# Recognition of a DUF2513 domain by a minibinder

The target was a DUF2513 domain-containing protein from Hyphomicrobiales.

Target sequence: MKRDMDLIRLLLLEIEEKHDGTGRAVNVQVDGRPRDEVTEHLFMLAEAGLIEGRDASHLQGRNFLVLRMTWNGHEFLDGIRDPKIWAETKEGAKKVGAFSLDVFSAIAKGIVKKKIADLSGVEIDL

Starting binder sequence: GPTTTTTIIFIAIAATAKAITALDKLKEKRKQKKKGGQGQQEEEEAEKEAKEAVKTALQILSQ

Here is the predicted structure of the unmutated complex.
């Protein structure tokens, strides 16, 4: 299953909205996305340290109970909350159909360099 | 896969987004200074923030 970065952003927004500080598990759903896709992305977010929760898998299927977003999860979401910023940040990743650090890095450098060139007078040593 | 590798891509994405945000903010502050003639300190702060955010992003992206 490929990582879907739009789904990751939507999941973090949903967790932020539904978390109420009671210590109860957050019921996380995204309209139009299969439960298995949502579940696997929640496992990925936990592996990346963006959320905390519990593996509640059983014989009938995988399940992840979300408790909260971590500090790193909040930092990430705050950086990409604005849809315009998110769209610009992920532009290159769409072209290759997968997120890898090497591919993202090459494209992100191009985006940043273009923004610098558009500003005129900002000297950044690349 | 190792947790460190997965965490690094999210850090890189966040750093890139912060750099884009800071560069957009600097563009807006320069536009405001040009129109109103005031805001030199705000533009200088935005420029410092943009340079720092870009430097951080490029260091992370070049690992």
């Amino acid at each position: 299953m490929k990582r879907d970065m739009d789904l990751i952003r939507l999941l973090l927004l949903e967790i932020e909205e539904k978390h109420d500080g009671t210590g109860r598990a957050v019921n996380v759903q995204v309209d139009g996305r299969p439960r298995d896709e949502v579940t696997e992305h929640l496992f990925m977010l936990a592996e990346a340290g963006l959320i905390e929760g519990r593996d509640a898998s059983h014989l009938q299927g995988r399940n992840f109970l979300v408790l909260r977003m971590t500090w790193n999860g909040h930092e990430f979401l705050d950086g990409i909350r604005d849809p315009k910023i998110w769209a610009e940040t992920k532009e290159g990743a769409k072209k290759v159909g997968a997120f890898s650090l090497d591919v993202f890095s090459a494209i992100a450098k191009g985006i940043v360099k273009k923004k610098i060139a558009d500003l005129s007078g900002v000297e950044i040593d690349l | 896969g190792p947790t460190t590798t997965t965490t690094i891509i999210f850090i890189a994405i966040a750093a890139t987004a912060k750099a884009i945000t800071a560069l957009d903010k600097l563009k807006e502050k320069r536009k405001q200074k040009k129109k109103g003639g005031q805001g030199q300190q705000e533009e200088e702060e935005a420029e410092k923030e943009a340079k720092e955010a870009v430097k951080t992003a490029l260091q992370i992206l070049s690992q």

All structures were modelled, and whether a mutation strengthened, weakened or preserved binding was decided by computation, not measurement.

## The loop and the first helix

In the first step, Gln38→Val produced predicted binding about equal to that of the starting design, which remained the reference. Neither side chain at this loop position made lasting contact with the target.

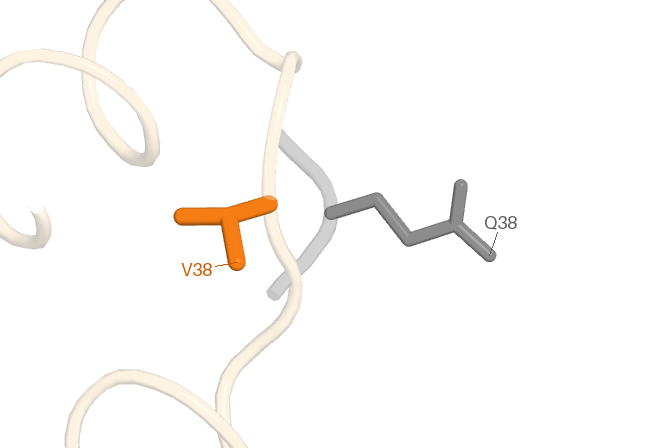
Gln38→Val, with the old side chain gray and the new one orange; target residues, blue in close-ups, are too distant to appear here. Dashes in these pictures mark polar contacts in a single prediction; some don't hold up in repeat predictions, and the text doesn't count them.

Relative to the reference, Thr7→Val/Thr21→Met seemed to favor complex formation in the model, and the variant became the new reference. Thr7 had hydrogen-bonded to the backbone of target Ala48, whereas Val7 lay against target Leu50 and Phe76, a hydrophobic patch suited to its methyl groups. The longer Met21 rested on target Lys84 and Ile85. The pose also shifted, bringing binder Thr3 against target Arg3, Met44 and Ala48, so neither mutation could be credited alone.

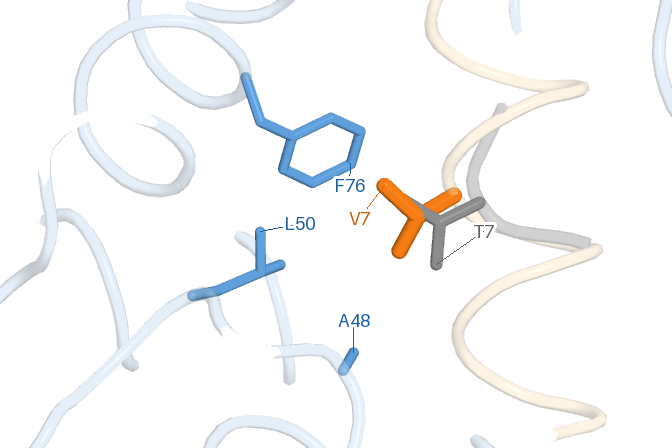
Thr7→Val beside target Ala48, Leu50 and Phe76, with the old binder overlaid on the new pose.

With Thr3→Asp/Arg30→Gln installed, the binder was predicted to be far inferior. Gln30 preserved the hydrogen bond to the backbone of target Ser120, but Asp3 kept only target Met44, losing Arg3 and Ala48. A carboxylate plausibly fitted this partly nonpolar site poorly.

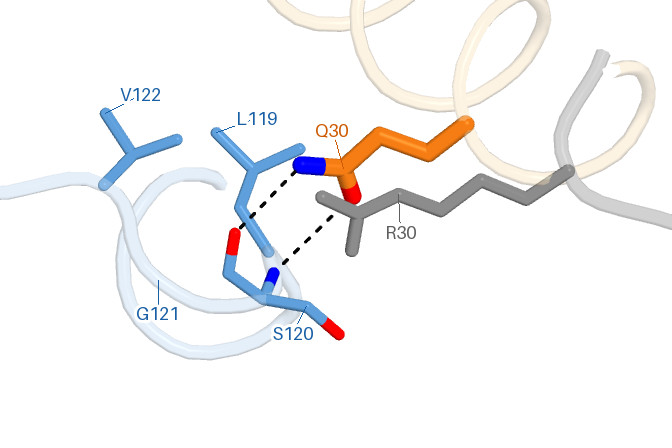
Arg30→Gln beside target Leu119, Ser120, Gly121 and Val122.

## The second helix and its neighbors

The modelled interface after Thr3→Ile/Val54→Leu/Leu58→Gln was much less stable. Ile3 retained only target Ala48. On the second helix, Leu54 kept target Ile116 but lost Val112 and Ile124, while Gln58 kept target Leu126 but lost Lys109. Packing thinned at all three sites, leaving the cause unresolved.

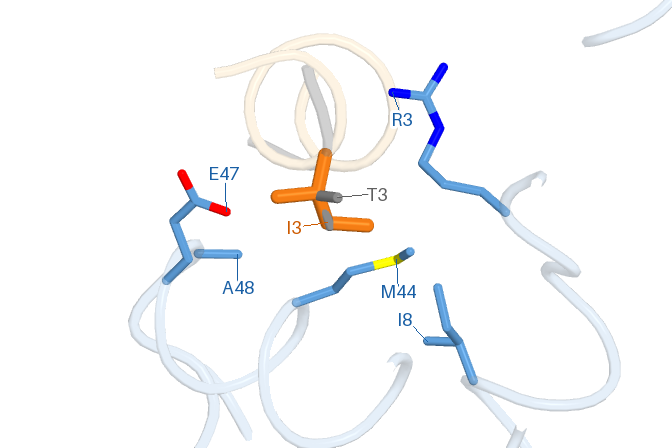
Thr3→Ile among target Arg3, Ile8, Met44, Glu47 and Ala48.

Put simply, Ala57→Leu was expected to make this binder stick less tightly. Ala57 had no lasting target contact, and leucine only grazed target Val112. Farther away, binder Thr3 lost target Arg3 and Met44, suggesting an indirect effect on how the binder sat.

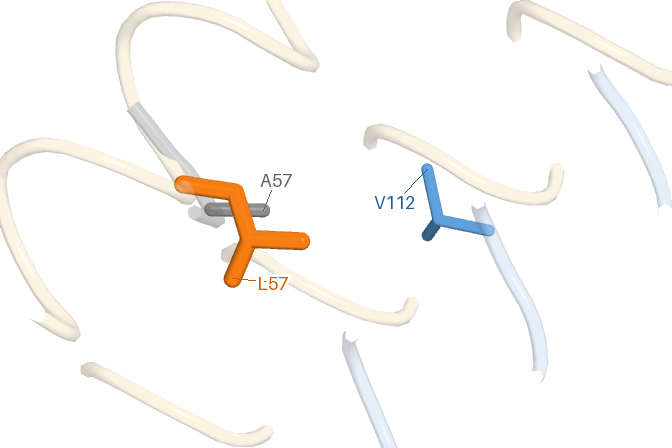
Ala57→Leu near target Val112.

Compared with the reference, Ala19→Leu/Arg30→Gly produced far looser predicted binding, and the variant could not be placed reliably on the target. Ala19 had lain close to target Val112, and Arg30 had bonded to the backbone of target Ser120. Crowding by leucine or a helix loosened by glycine were possible explanations.

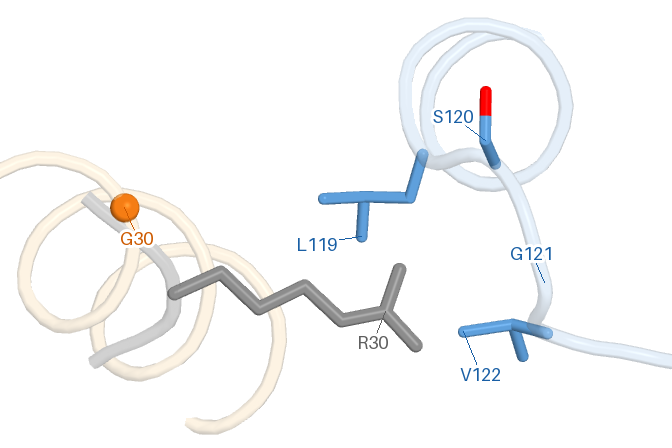
Arg30→Gly near target Leu119 through Val122, with the variant overlaid on the earlier pose.

Glu47→Pro in the binder seemed to strongly disfavor complex formation, and again no dependable pose was computed. The glutamate had only brushed target Gly121 and Val122. Proline lacks a backbone amide hydrogen, so disruption of the second helix was likelier to matter than those faint contacts.

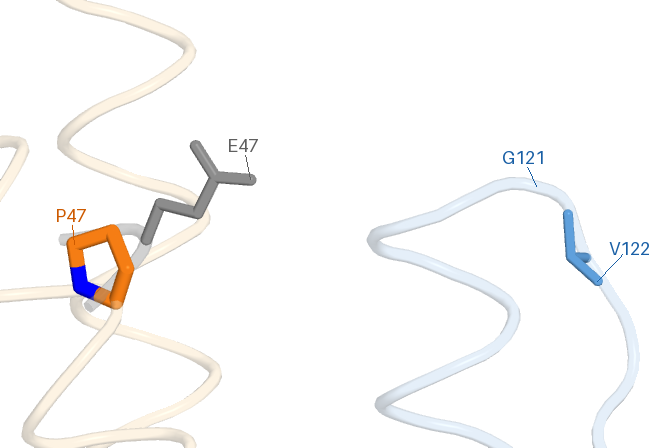
Binder Glu47→Pro near target Gly121 and Val122.

## The hydrophobic face and the N-terminus

Carrying Ile13→Leu/Lys18→Glu/Ser62→Asp, the binder was predicted to be inferior. Leu13 met the same target residues as isoleucine (Thr89, Gly92, Ala93, Val96 and Phe104), Glu18 stayed on target Ile85, and Asp62 turned a hydrogen bond with target Lys109 into a salt bridge. These local contacts did not explain the decline, although binder Ala14 and Thr16 lost some packing.

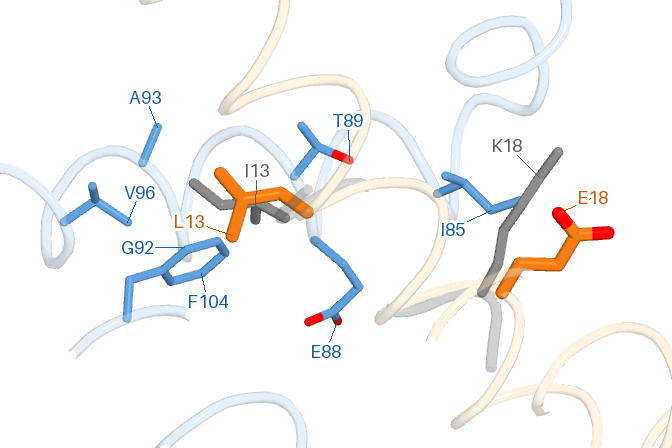
Ile13→Leu/Lys18→Glu with target Ile85, Glu88, Thr89, Val96 and Phe104.

After Thr3→Asp/Lys18→Arg, the computed interface was far less stable. Arg18 lay on target Ile85 as lysine had, but Asp3 held no lasting contact, and binder Thr6 lost its hydrogen bond to target Arg3. Suspicion again fell on the aspartate.

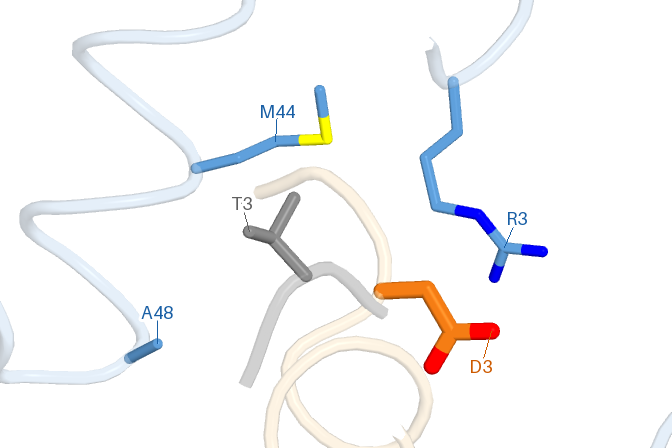
Thr3→Asp near target Arg3, Met44 and Ala48.

Gly1→Ser/Ile9→Met/Arg30→Gln made the binder stick more tightly in the prediction, and all three mutations entered the reference. Ser1 lightly touched target Glu47 and Ala48. Met9 kept target Leu101 and exchanged Val96 for Phe104, an aromatic partner suited to its flexible, sulfur-bearing chain. Gln30 maintained the bond to target Ser120. The gain could not be apportioned, but glutamine's presence here suggested that it had not caused the earlier decline with Asp3.

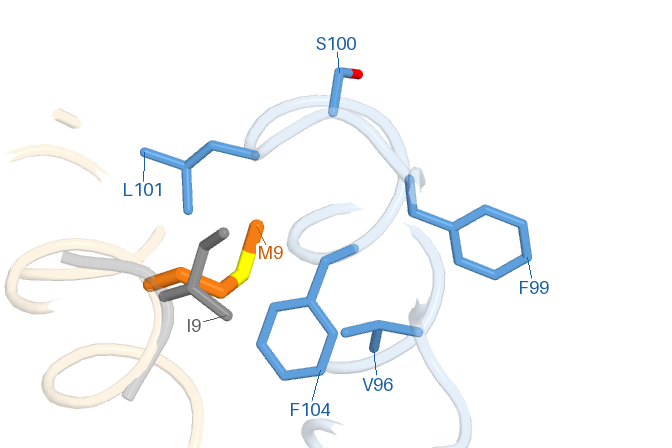
Ile9→Met among target Val96, Phe99, Ser100, Leu101 and Phe104.

Against this reference, Ser1→Ile/Ala14→Ile/Gln30→Lys gave much looser computed binding. Ile1 lay clear of the target, and Lys30 traded the bond to target Ser120 for contact with Val122. Ile14 met target Phe76, Gly79 and Ile80 instead of Thr89, while binder Val7 lost Phe76. The bulkier residue at position 14 may have displaced the helix.

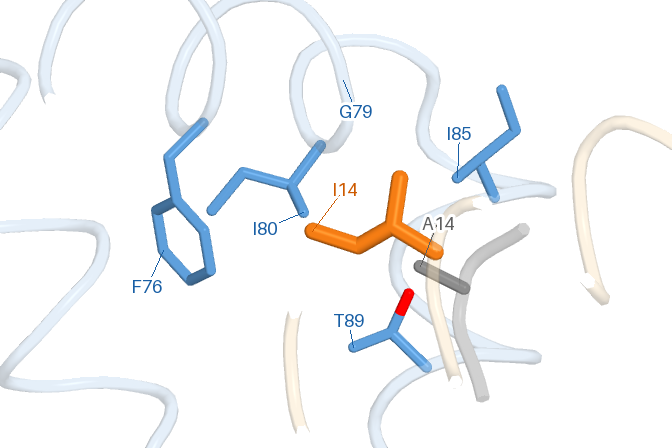
Ala14→Ile among target Phe76, Gly79, Ile80, Ile85 and Thr89.

## Contacts on both helices

Relative to the reference, Thr3→Asp/Ala57→Leu appeared strongly unfavorable to the modelled complex. Asp3 formed a salt bridge with target Arg3 but gave up Met44 and Ala48, and binder Thr6 lost its hydrogen bond to that arginine. Leu57 merely skimmed target Val112. The ion pair apparently could not replace threonine's close fit.

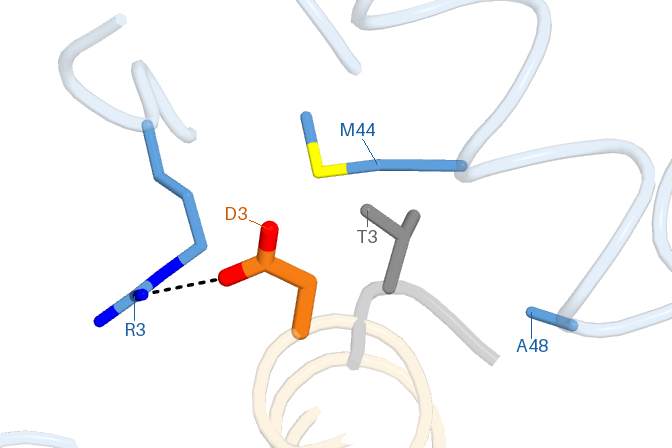
Thr3→Asp beside target Arg3, Met44 and Ala48.

With Ala57→Leu alone, the binder was predicted to be superior and became the reference, which implicated Asp3 in the preceding loss. Leucine still only grazed target Val112. Elsewhere, binder Lys18 and Lys27 gained hydrogen bonds to the backbones of target Gly79 and Asp118, respectively, while binder Leu61 and Ser62 lost theirs to target Ser105 and Lys109. The same mutation had hurt an earlier reference, so its effect probably depended on the surrounding sequence.

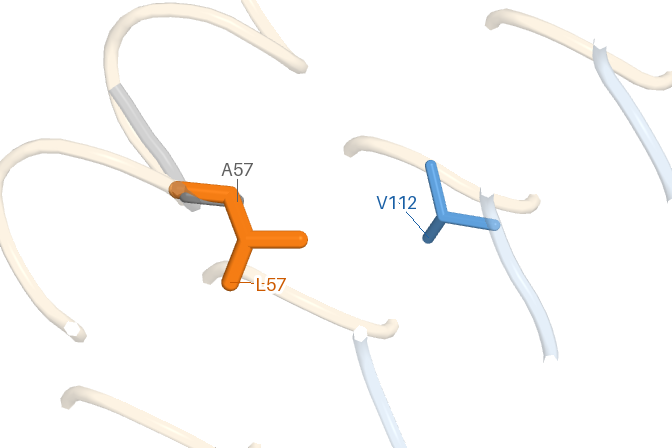
Ala57→Leu beside target Val112.

## The aromatic site and the flanking positions

The interface after Phe10→Leu/Lys51→Asn/Leu61→His was computed to be much less stable. Phe10 had spanned target Met5, Phe76, Trp86, Thr89 and Ala93, whereas leucine reached only Met5 and Phe76. Asn51 scarcely met target Ile124, on which lysine had rested, and His61 hydrogen-bonded to target Ser105 but left Lys109. An underfilled aromatic pocket was one plausible cause.

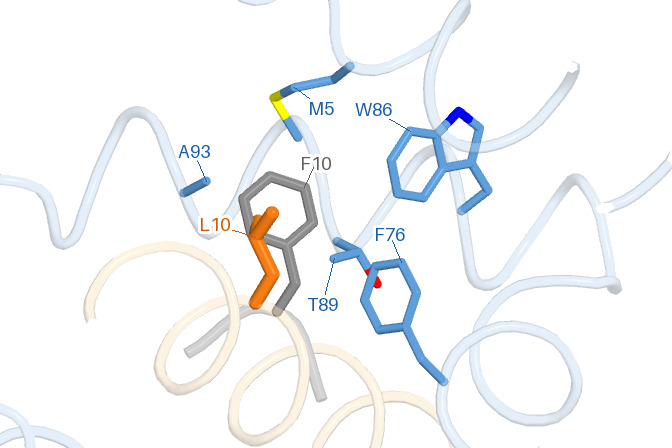
Phe10→Leu among target Met5, Phe76, Trp86, Thr89 and Ala93.

Ala17→Leu left the binder sticking about as before in the prediction and was not kept. Leucine settled against target Glu88, which alanine had only brushed, but binder Phe10, Ala14 and Met21 each lost some packing. Gains and losses may have cancelled.

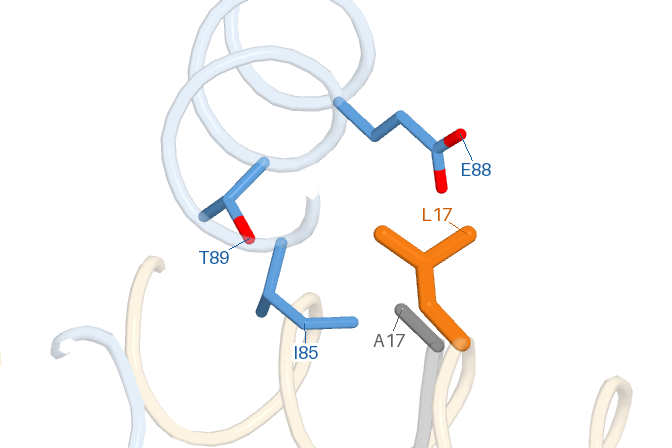
Ala17→Leu near target Ile85, Glu88 and Thr89.

Compared with the reference, Pro2→Asp/Thr3→Tyr/Met9→Ile produced far looser predicted binding. Asp2 lost proline's faint contact with target Arg3, and Tyr3 only skimmed target Ala48, perhaps being too large for threonine's niche. Ile9 lost target Phe104 and hardly reached Val96 and Leu101. The backbone hydrogen bonds made by binder Lys18 also disappeared.

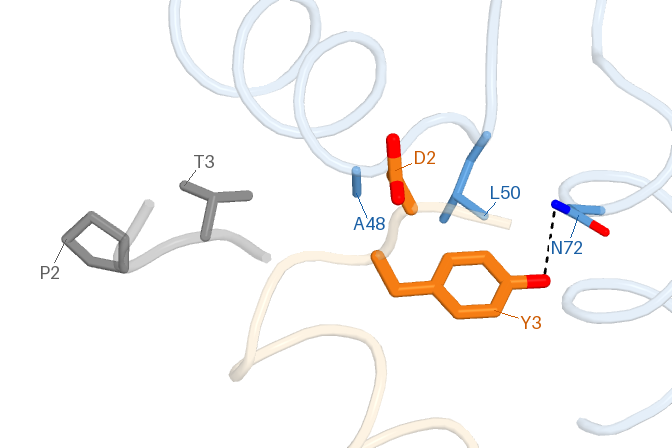
Pro2→Asp/Thr3→Tyr with target Ala48, Leu50 and Asn72, the old binder overlaid on the new pose.

Phe10→Leu/Asp24→Asn seemed to strongly disfavor the modelled complex. Leu10 retained only target Phe76, and Asn24 replaced a salt bridge to target Lys115 with a hydrogen bond. Either could have mattered, although both Leu10 variants had now lost target Trp86, Thr89 and Ala93 and fared poorly.

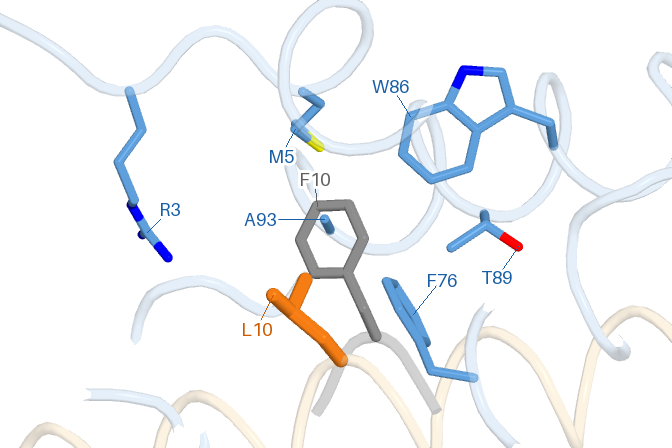
Phe10→Leu with target Met5, Phe76, Trp86, Thr89 and Ala93.

With Ile20→Val/Leu58→Asn installed, the binder was predicted to be roughly equivalent, and the reference stood. The shorter Val20 lost target Ile111 but kept Lys115. Asn58 stayed against target Leu126 and hydrogen-bonded to the backbone of Asp125, possibly offsetting that loss.

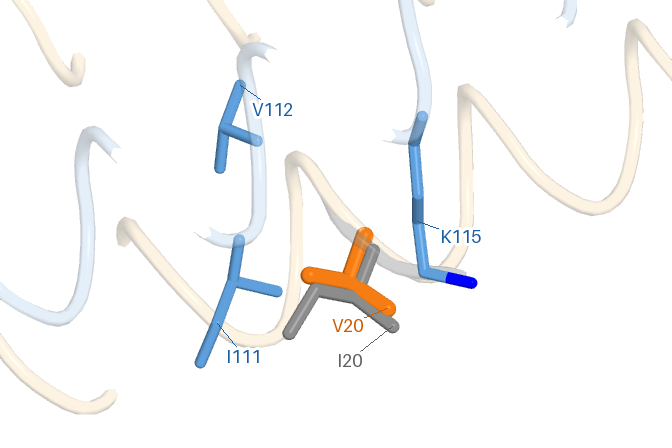
Ile20→Val beside target Ile111, Val112 and Lys115.

## The interface as a whole

The best design carried Gly1→Ser/Thr7→Val/Ile9→Met/Thr21→Met/Arg30→Gln/Ala57→Leu. It was predicted to bind far better than the starting design, with a confidently modelled interface.

Final binder sequence: SPTTTTVIMFIAIAATAKAIMALDKLKEKQKQKKKGGQGQQEEEEAEKEAKEAVKTLLQILSQ

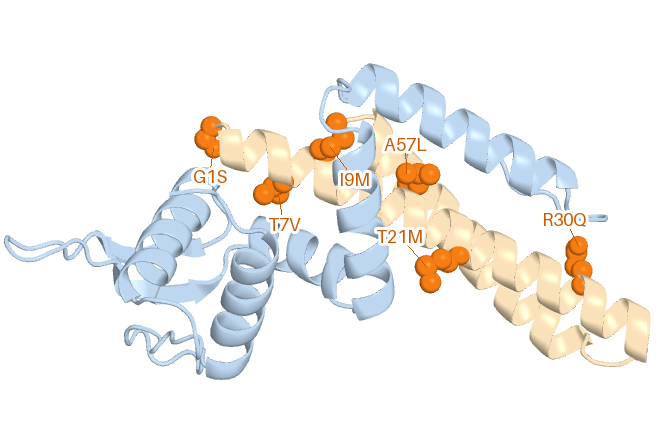
The final complex, with the target pale blue, the binder pale orange and the mutated side chains as orange spheres.

The predictions favored a largely hydrophobic first helix: Val7 against target Leu50 and Phe76, Met9 and Ile13 against target Val96 and Phe104, an aromatic Phe10 reaching target Trp86, and Met21 on target Lys84 and Ile85. Small residues appeared to suit positions 3 and 14, with Thr3 fitting among target Arg3, Met44 and Ala48. On the second helix, Val54 and Leu58 covered the target's hydrophobic C-terminal stretch, although asparagine was tolerated at 58 alongside Val20.

Polar contacts complemented this packing. Binder Asp24 paired with target Lys115, while binder Lys18, Lys27 and Gln30 donated hydrogen bonds to the target backbone.

The predictions argued against aspartate at position 3 and proline at 47. Less certainly, because other mutations accompanied them, they disfavored larger residues at 3 or 14, leucine at 10 or 19, and glycine or lysine at 30. Leucine at 57 was favored only in the later background, so it would need reassessing in any new sequence.